# Nanobody substitutions against the Tn916 excisionase

Target, the excisionase of the bacterial transposon Tn916: MMQEKNIPFWEKYTLTVSEACAYFHIGDKKFRQILEDYPDADFLLMNGKRIMIKRKRFEQFLDRAEMI

Starting nanobody (VHH): QGQLVESGGGLVQPGGSLRLSCADAGDLLSRYPTAWYRQAPGKERELVARIQLSGGTEYADFVKGRFTISRDNAKSTLYLQMNSLKPEDTAMYYCARVEVIKDTDLYTYWGQGTRVTVSA

Predicted complex (target, then binder):
């Protein structure tokens, strides 16, 4: 049995899409739209086809965005 | 899953124009962001223009107003109007459709490409 992890989302370097949706308070459908509209963005970290989110980079993306 | 087929490439003199087309037999272009990319020999594939799902358009800096992306949803066709062509625009041009599937996997669906040569 693995020990429960104790790293809060705001301290993680990368987030899964599910974690990012929870942390940034963005619905799954809207987040999917963002990923599809910005497939070359610097907040993406690709493991094959699997998406991870660079938390600080996505914060900067949202700081600049006028609408999502 | 549809197939993307580009056409309209060719040889053109500097300052000339070409219109690229991308047909999608699967009729999915209106449902997903669609884009044109290009790749010159020995270089990385790069974005040229995108129509986002939100309806906005995005152009690479090197386009500088010379190219226009558009989409005809009735014909399921994506276009790239290229004006004032330069030798630096010589590349294979690809249309692409982006989709994120159920388990947060990002897929990009590419056509086979159409060659644009701008001879100087």
């Amino acid at each position: 049995m693995m020990q429960e992890k104790n790293i809060p989302f705001w301290e993680k370097y990368t987030l899964t899409v599910s974690e990012a949706c929870a942390y940034f308070h963005i619905g799954d459908k809207k987040f999917r739209q963002i990923l599809e509209d910005y497939p070359d963005a610097d907040f993406l970290l690709m493991n094959g086809k699997r998406i991870m989110i660079k938390r600080k980079r996505f914060e900067q993306f949202l700081d600049r965005a006028e609408m999502i | 899953q549809g197939q993307l087929v580009e056409s309209g490439g060719g040889l053109v003199q500097p300052g000339g124009s070409l219109r690229l087309s991308c047909a999608d037999a699967g009729d999915l272009l209106s449902r997903y962001p669609t884009a044109w990319y290009r790749q010159a020999p020995g270089k990385e594939r790069e974005l040229v223009a995108r129509i986002q799902l939100s309806g906005g358009t995005e152009y690479a800096d090197f386009v500088k107003g010379r190219f226009t992306i558009s989409r005809d949803n009735a014909k399921s066709t994506l276009y790239l109007q290229m004006n004032s062509l330069k030798p630096e625009d010589t590349a294979m041009y690809y249309c692409a459709r982006v989709e994120v599937i159920k388990d947060t996997d990002l897929y990009t669906y590419w056509g086979q490409g159409t060659r644009v040569t701008v001879s100087a």

The site centered on a helix and the following loop of the target, from Arg32 to Asp40, where Glu36, Asp37 and Asp40 formed an acidic patch. Nearby, a target strand presented the basic Lys49 and Arg50 and the hydrophobic Ile51. The binder met the acidic patch with CDR1, CDR2 and framework residue Tyr37, while its CDR3 lay against the helix and paired with the strand through backbone hydrogen bonds.

Residues are numbered sequentially along each chain, not by an antibody scheme. Each design was made from the incumbent, the best design up to that point, and compared with it. All structures and effects on binding were computed, and none was tested experimentally.

## 1. V100Y

Binder Val100, in CDR3, sat against target Arg32, Leu35, Glu36 and Ile51 and made a backbone hydrogen bond to Glu36. Placed in the starting design, V100Y seemed unfavorable to predicted binding and was dropped.

The complex could not be modeled reliably, leaving the tyrosine's contacts unknown. An aromatic ring was probably too large for the space between the target's helix and strand.

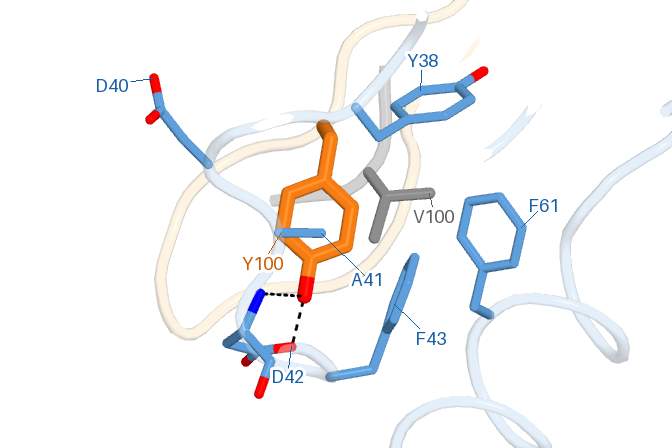
V100Y, with the old binder laid onto the new pose, showing the old side chain in gray, the new one in orange, and target Tyr38, Asp40, Ala41, Asp42, Phe43 and Phe61 in blue. The close-ups each come from a single predicted structure, whose polar contacts are dashed; some don't hold up in repeat predictions, and the text doesn't count them.

## 2. R50D

The binder's Arg50, in CDR2, rested on target Pro39 and formed a salt bridge with Asp40. With R50D made, binding was expected to be poorer, and the starting design remained the incumbent.

No trustworthy pose emerged. Reversing the charge presumably replaced the attraction to target Asp40 with repulsion from the acidic patch.

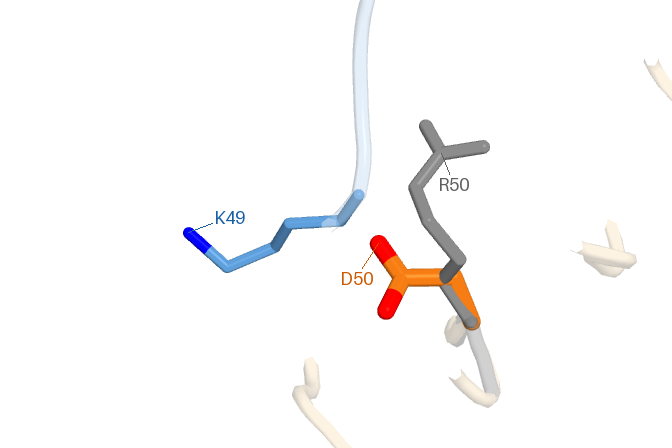
R50D, with the old binder laid onto the new pose and target Lys49 drawn.

## 3. T104G

Binder Thr104, in CDR3, hydrogen-bonded to target Arg50 and paired its backbone with that of Ile51. T104G appeared to improve predicted binding greatly, and this design became the incumbent.

Glycine kept the backbone pairing but gave up the bond to target Arg50. Binder Val100 gained a backbone hydrogen bond to target Arg32, and binder Tyr32 met target Glu36, although binder Tyr37 stopped packing against target Asp40. Glycine's small size and backbone freedom may have let CDR3 settle more comfortably.

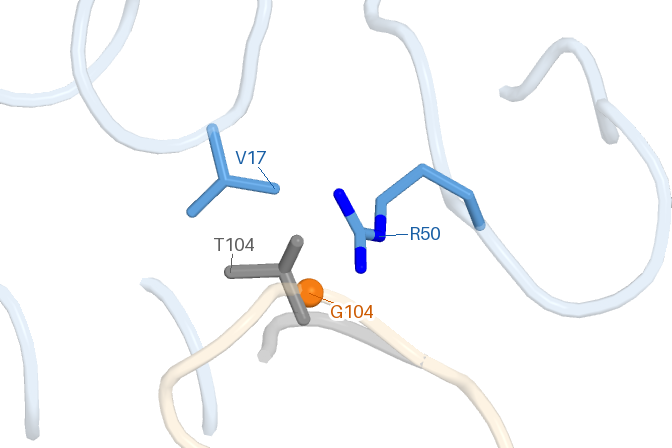
T104G beside target Val17 and Arg50.

## 4. V100N

Binder Val100 now had backbone hydrogen bonds to target Arg32 and Glu36 and still lay against Leu35 and Ile51. Carrying V100N, the modeled complex appeared far less stable than the incumbent, so valine stayed.

The binder's placement was too uncertain to assign contacts. Asparagine is close to valine in size, which suggested a problem of polarity: an amide is costly to bury among hydrophobic side chains.

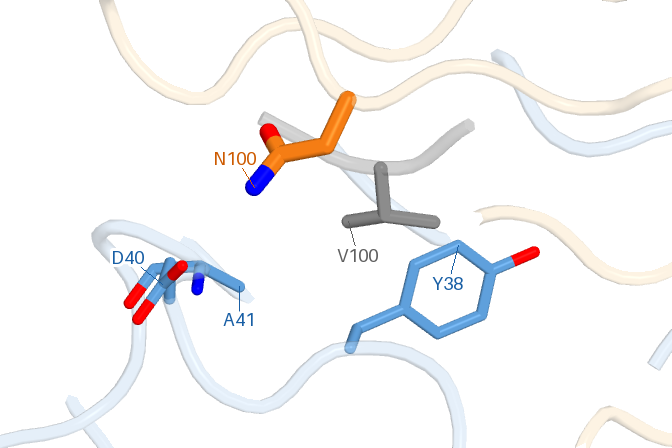
V100N, with the old binder laid onto the new pose and target Tyr38, Asp40 and Ala41 drawn.

## 5. Q52L

Binder Gln52, in CDR2, leaned on target Asp37. The takeaway for Q52L was that predicted binding held steady, and the substitution was not adopted.

Leucine touched target Tyr38 as well as Asp37, and binder Glu58 gained a hydrogen bond to that tyrosine. Packing was lost between binder Tyr32 and target Glu36, and between binder Arg50 and target Pro39. The gains and losses plausibly canceled.

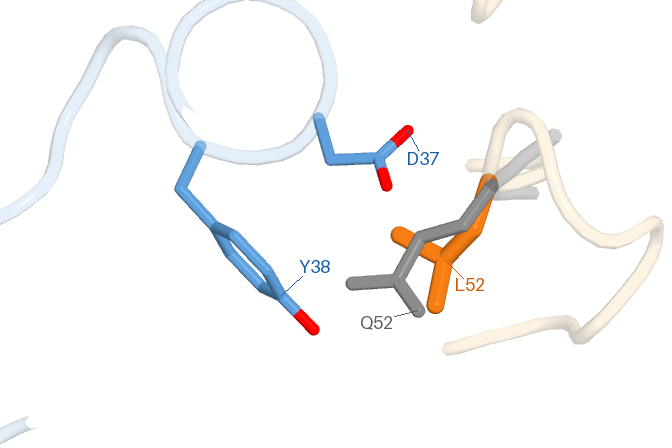
Q52L beside target Asp37 and Tyr38.

## 6. P33N

Binder Pro33, in CDR1, lay against target Glu36 and Asp37. Bearing P33N, the binder was predicted to bind less strongly, and proline was retained.

Asparagine preserved that packing and added a hydrogen bond to target Asp37. However, binder Leu53 lost its contact with target Gln33 and its backbone hydrogen bond to Asp37. The new bond may have come at the cost of unseating the neighboring CDR2.

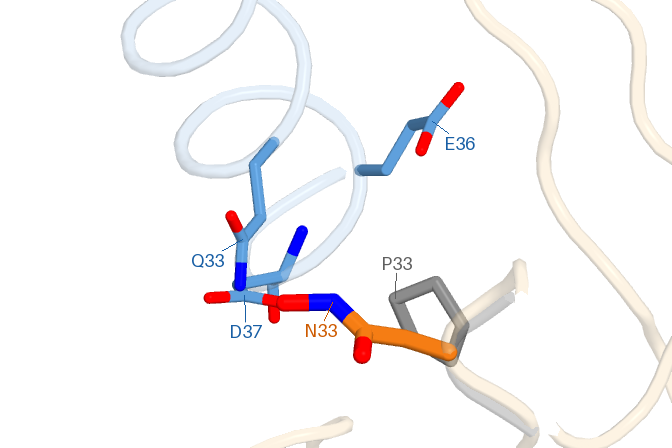
P33N beside target Gln33, Glu36 and Asp37.

## 7. I101D

Binder Ile101, in CDR3, only grazed target Arg32. Placed in the incumbent, I101D seemed favorable to computed binding and was carried forward with T104G.

Aspartate made equally marginal contact, so direct contacts did not explain the gain. A negative charge near target Arg32 could have supplied longer-range attraction, and a polar residue may have better suited the edge of the interface.

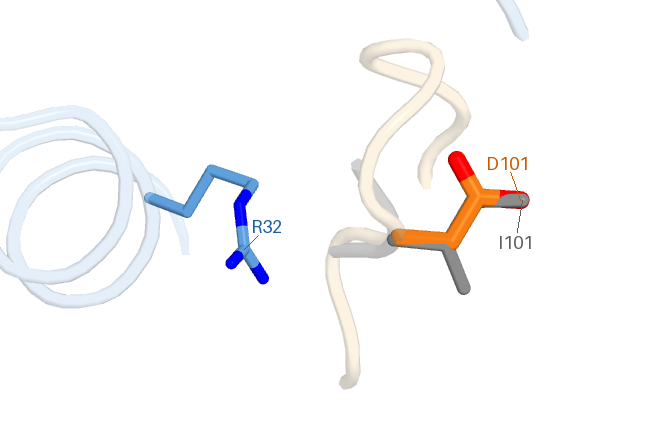
I101D beside target Arg32.

## 8. R50H

Binder Arg50 still contacted target Pro39 and paired its charge with Asp40. If R50H was made, binding was predicted to be poorer, so the incumbent stood.

Histidine kept the contact with target Pro39 but lost the salt bridge. It is shorter than arginine and mostly uncharged at neutral pH. Together with R50D, this suggested that the position needed a positive charge able to reach target Asp40.

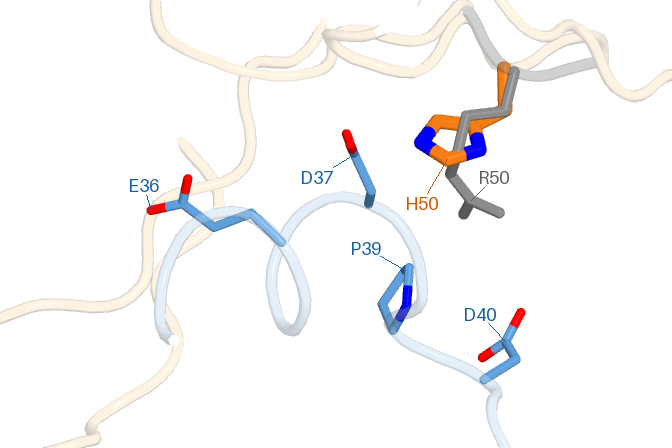
R50H beside target Glu36, Asp37, Pro39 and Asp40.

## 9. E99Y

Binder Glu99, in CDR3, made only glancing contact with target Glu36. E99Y appeared to have little effect on predicted binding and was not kept.

Tyrosine was just as peripheral. Binder Tyr37 gained a hydrogen bond to target Asp40, while binder Tyr32 lost contact with target Glu36. The side chain at position 99 probably engaged the target too little to matter.

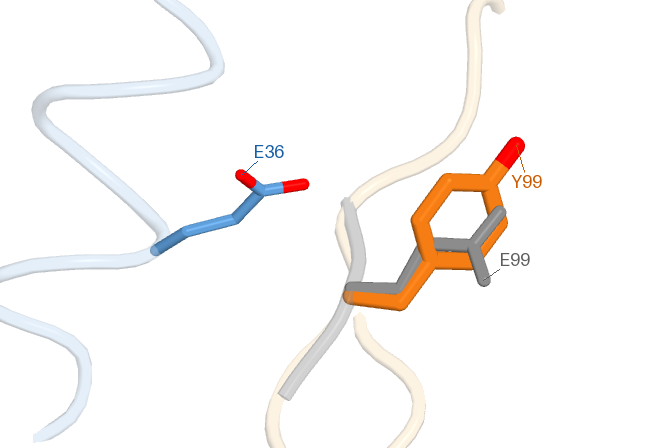
E99Y beside target Glu36.

## 10. L53W

Binder Leu53, in CDR2, touched target Gln33 and made a backbone hydrogen bond to Asp37. Carrying L53W, the modeled complex appeared more stable than the incumbent, and the substitution joined T104G and I101D.

Tryptophan kept the backbone bond, spread across target Gln33, Glu36 and Asp37, and hydrogen-bonded to Glu36. Binder Tyr37 gained packing and a hydrogen bond with target Asp40, and binder Arg50 reached target Asp37. In exchange, that aspartate lost its contact with binder Pro33 and a hydrogen bond from binder Gln52, and binder Tyr32 left target Glu36. The indole likely suited this helix by offering both a broad surface and an NH donor for a carboxylate.

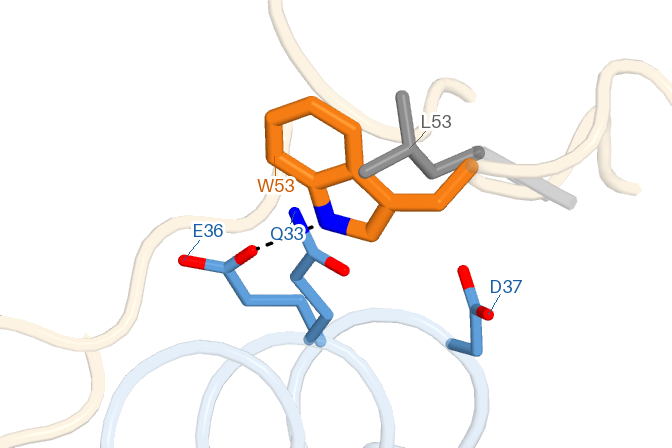
L53W beside target Gln33, Glu36 and Asp37.

## 11. W53T

Binder Trp53 covered target Gln33, Glu36 and Asp37, with hydrogen bonds to the acidic residues. For W53T, the takeaway was that computed binding deteriorated, and tryptophan stayed.

Threonine retained the backbone bond to target Asp37 and added a side-chain bond there, but lost the broad packing and the bond to Glu36. Binder Tyr32 returned to target Glu36, while binder Tyr37 and Arg50 lost packing on target Asp40 and Asp37, respectively. A small polar group apparently could not replace the ring's coverage of the helix.

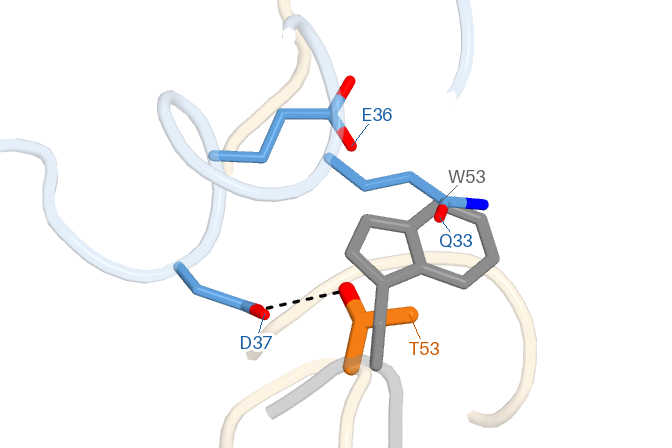
W53T beside target Gln33, Glu36 and Asp37.

## 12. E99Q

Binder Glu99 remained at the fringe of the site, just brushing target Glu36. Bearing E99Q, the binder was expected to bind with about the same strength, and the incumbent was unchanged.

Glutamine also scarcely reached target Glu36, and binder Pro33 regained contact with target Asp37. As with E99Y, removing the negative charge brought no clear benefit, suggesting that any repulsion here was minor.

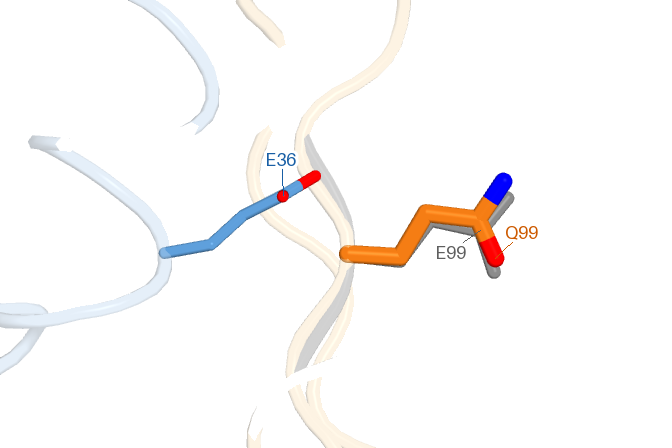
E99Q beside target Glu36.

## 13. G104Q

Binder Gly104 met the target strand through a backbone hydrogen bond with Ile51. In the incumbent, G104Q seemed highly unfavorable to predicted binding and was rejected.

Glutamine kept that bond, touched target Val17 and hydrogen-bonded to Ser18. Elsewhere in CDR3, Val100 lost its backbone bond to target Arg32, and binder Asp105 and Leu106 lost packing on target Arg50 and Met46, respectively. The bond to target Arg32 had also been absent with threonine at position 104, so a side chain here probably disturbed the loop's fit, whatever contacts it added.

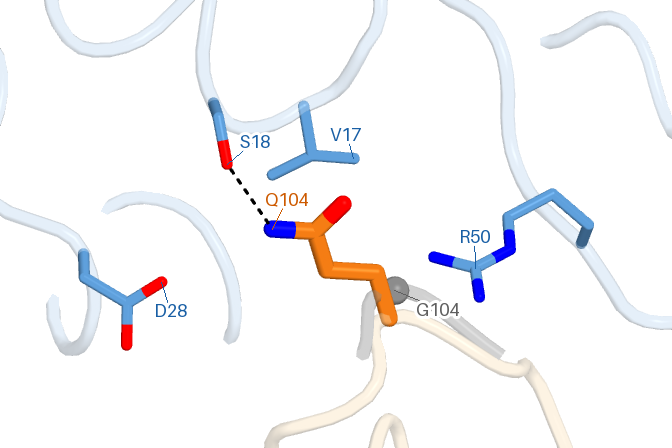
G104Q beside target Val17, Ser18, Asp28 and Arg50.

## 14. V100Y

V100Y recurred, now alongside T104G, I101D and L53W. Binder Val100 nestled among target Arg32, Leu35, Glu36 and Ile51, with backbone bonds to Arg32 and Glu36. With this substitution made, binding was predicted to be far poorer, and valine was kept.

This time the pose could be interpreted. Tyrosine contacted the same target residues plus Val17, and binder Leu106 reached target Leu35 and Glu36. However, the backbone bond to target Arg32 disappeared, binder Gly104 unpaired from target Ile51, and binder Asp105 lost its packing and salt bridge with target Arg50. The bulky ring likely wedged CDR3 away from the strand.

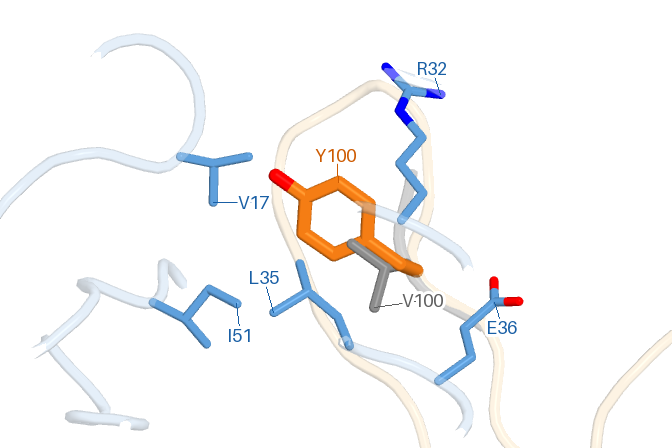
V100Y beside target Val17, Arg32, Leu35, Glu36 and Ile51.

## 15. D103E

Binder Asp103, in CDR3, made a backbone hydrogen bond to target Arg50. D103E appeared to leave modeled binding essentially unaffected and was not carried forward.

Glutamate made the same bond, and binder Pro33 picked up contact with target Asp37. With the charge conserved and the interaction running through the backbone, the extra methylene probably mattered little.

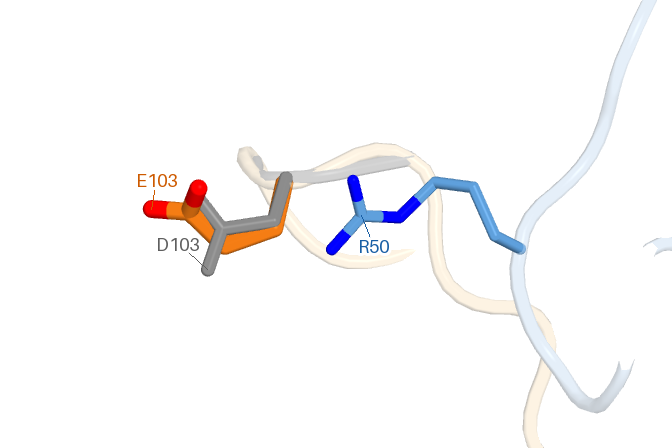
D103E beside target Arg50.

## 16. P33A

In the incumbent, binder Pro33 rested on target Glu36. Carrying P33A, the complex was computed to be less stable, so proline remained.

Alanine touched target Asp37 instead, and binder Tyr32 met target Glu36. Binder Trp53 lost its hydrogen bond to that glutamate, while binder Tyr37 and Arg50 lost packing on target Asp40 and Asp37, respectively. Both replacements of Pro33 thus cost position 53 a hydrogen bond, suggesting that the rigid proline helped hold CDR2 against the helix.

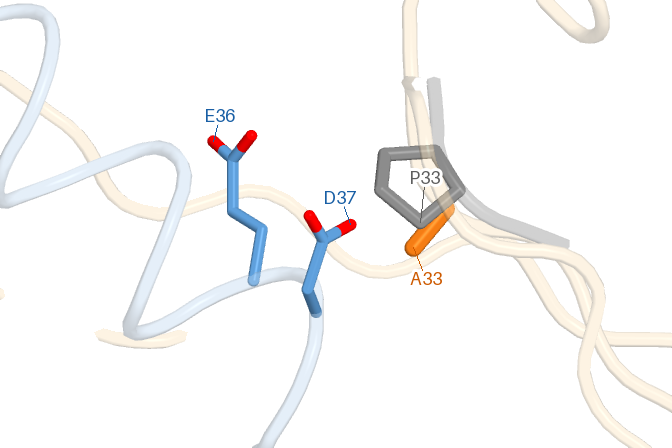
P33A beside target Glu36 and Asp37.

## The best design and what the target favored

The best design carried L53W, I101D and T104G and was predicted, with a confidently modeled interface, to bind far better than the start.

Its sequence was: QGQLVESGGGLVQPGGSLRLSCADAGDLLSRYPTAWYRQAPGKERELVARIQWSGGTEYADFVKGRFTISRDNAKSTLYLQMNSLKPEDTAMYYCARVEVDKDGDLYTYWGQGTRVTVSA

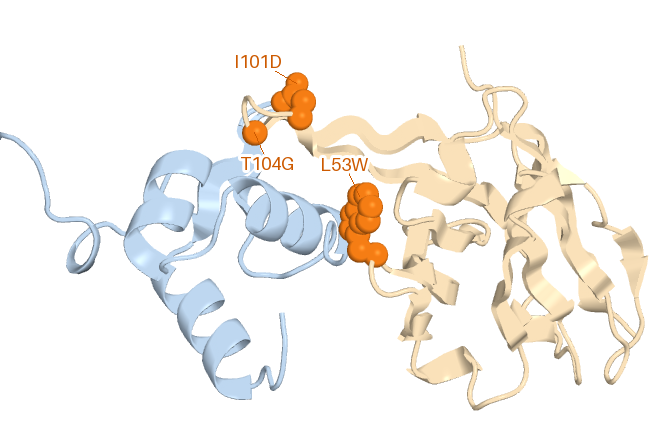
The whole final complex, with the target in pale blue, the binder in pale orange, and the L53W, I101D and T104G substitutions as orange spheres.

The predictions favored a CDR3 fitted closely between the target's helix and strand, with a compact hydrophobic valine at binder position 100 and glycine at 104. In that arrangement, binder Gly104 and Leu106 paired with the backbone of target Ile51 and Lys49, and binder Asp105 formed a salt bridge with target Arg50. Aspartate was preferred to isoleucine at binder position 101, near target Arg32.

Against the acidic patch, the predictions favored a long, positive side chain at binder position 50, a broad aromatic hydrogen-bond donor at 53, and proline at 33. Binder positions 52, 99 and 103 tolerated the substitutions tried without clear benefit.

They disfavored a bulky or polar residue at binder position 100, a side chain at 104, loss of the positive charge at 50, a smaller residue at 53, and replacement of Pro33. New local contacts generally did not improve predicted binding when they cost the binder its backbone hydrogen bonds to the target.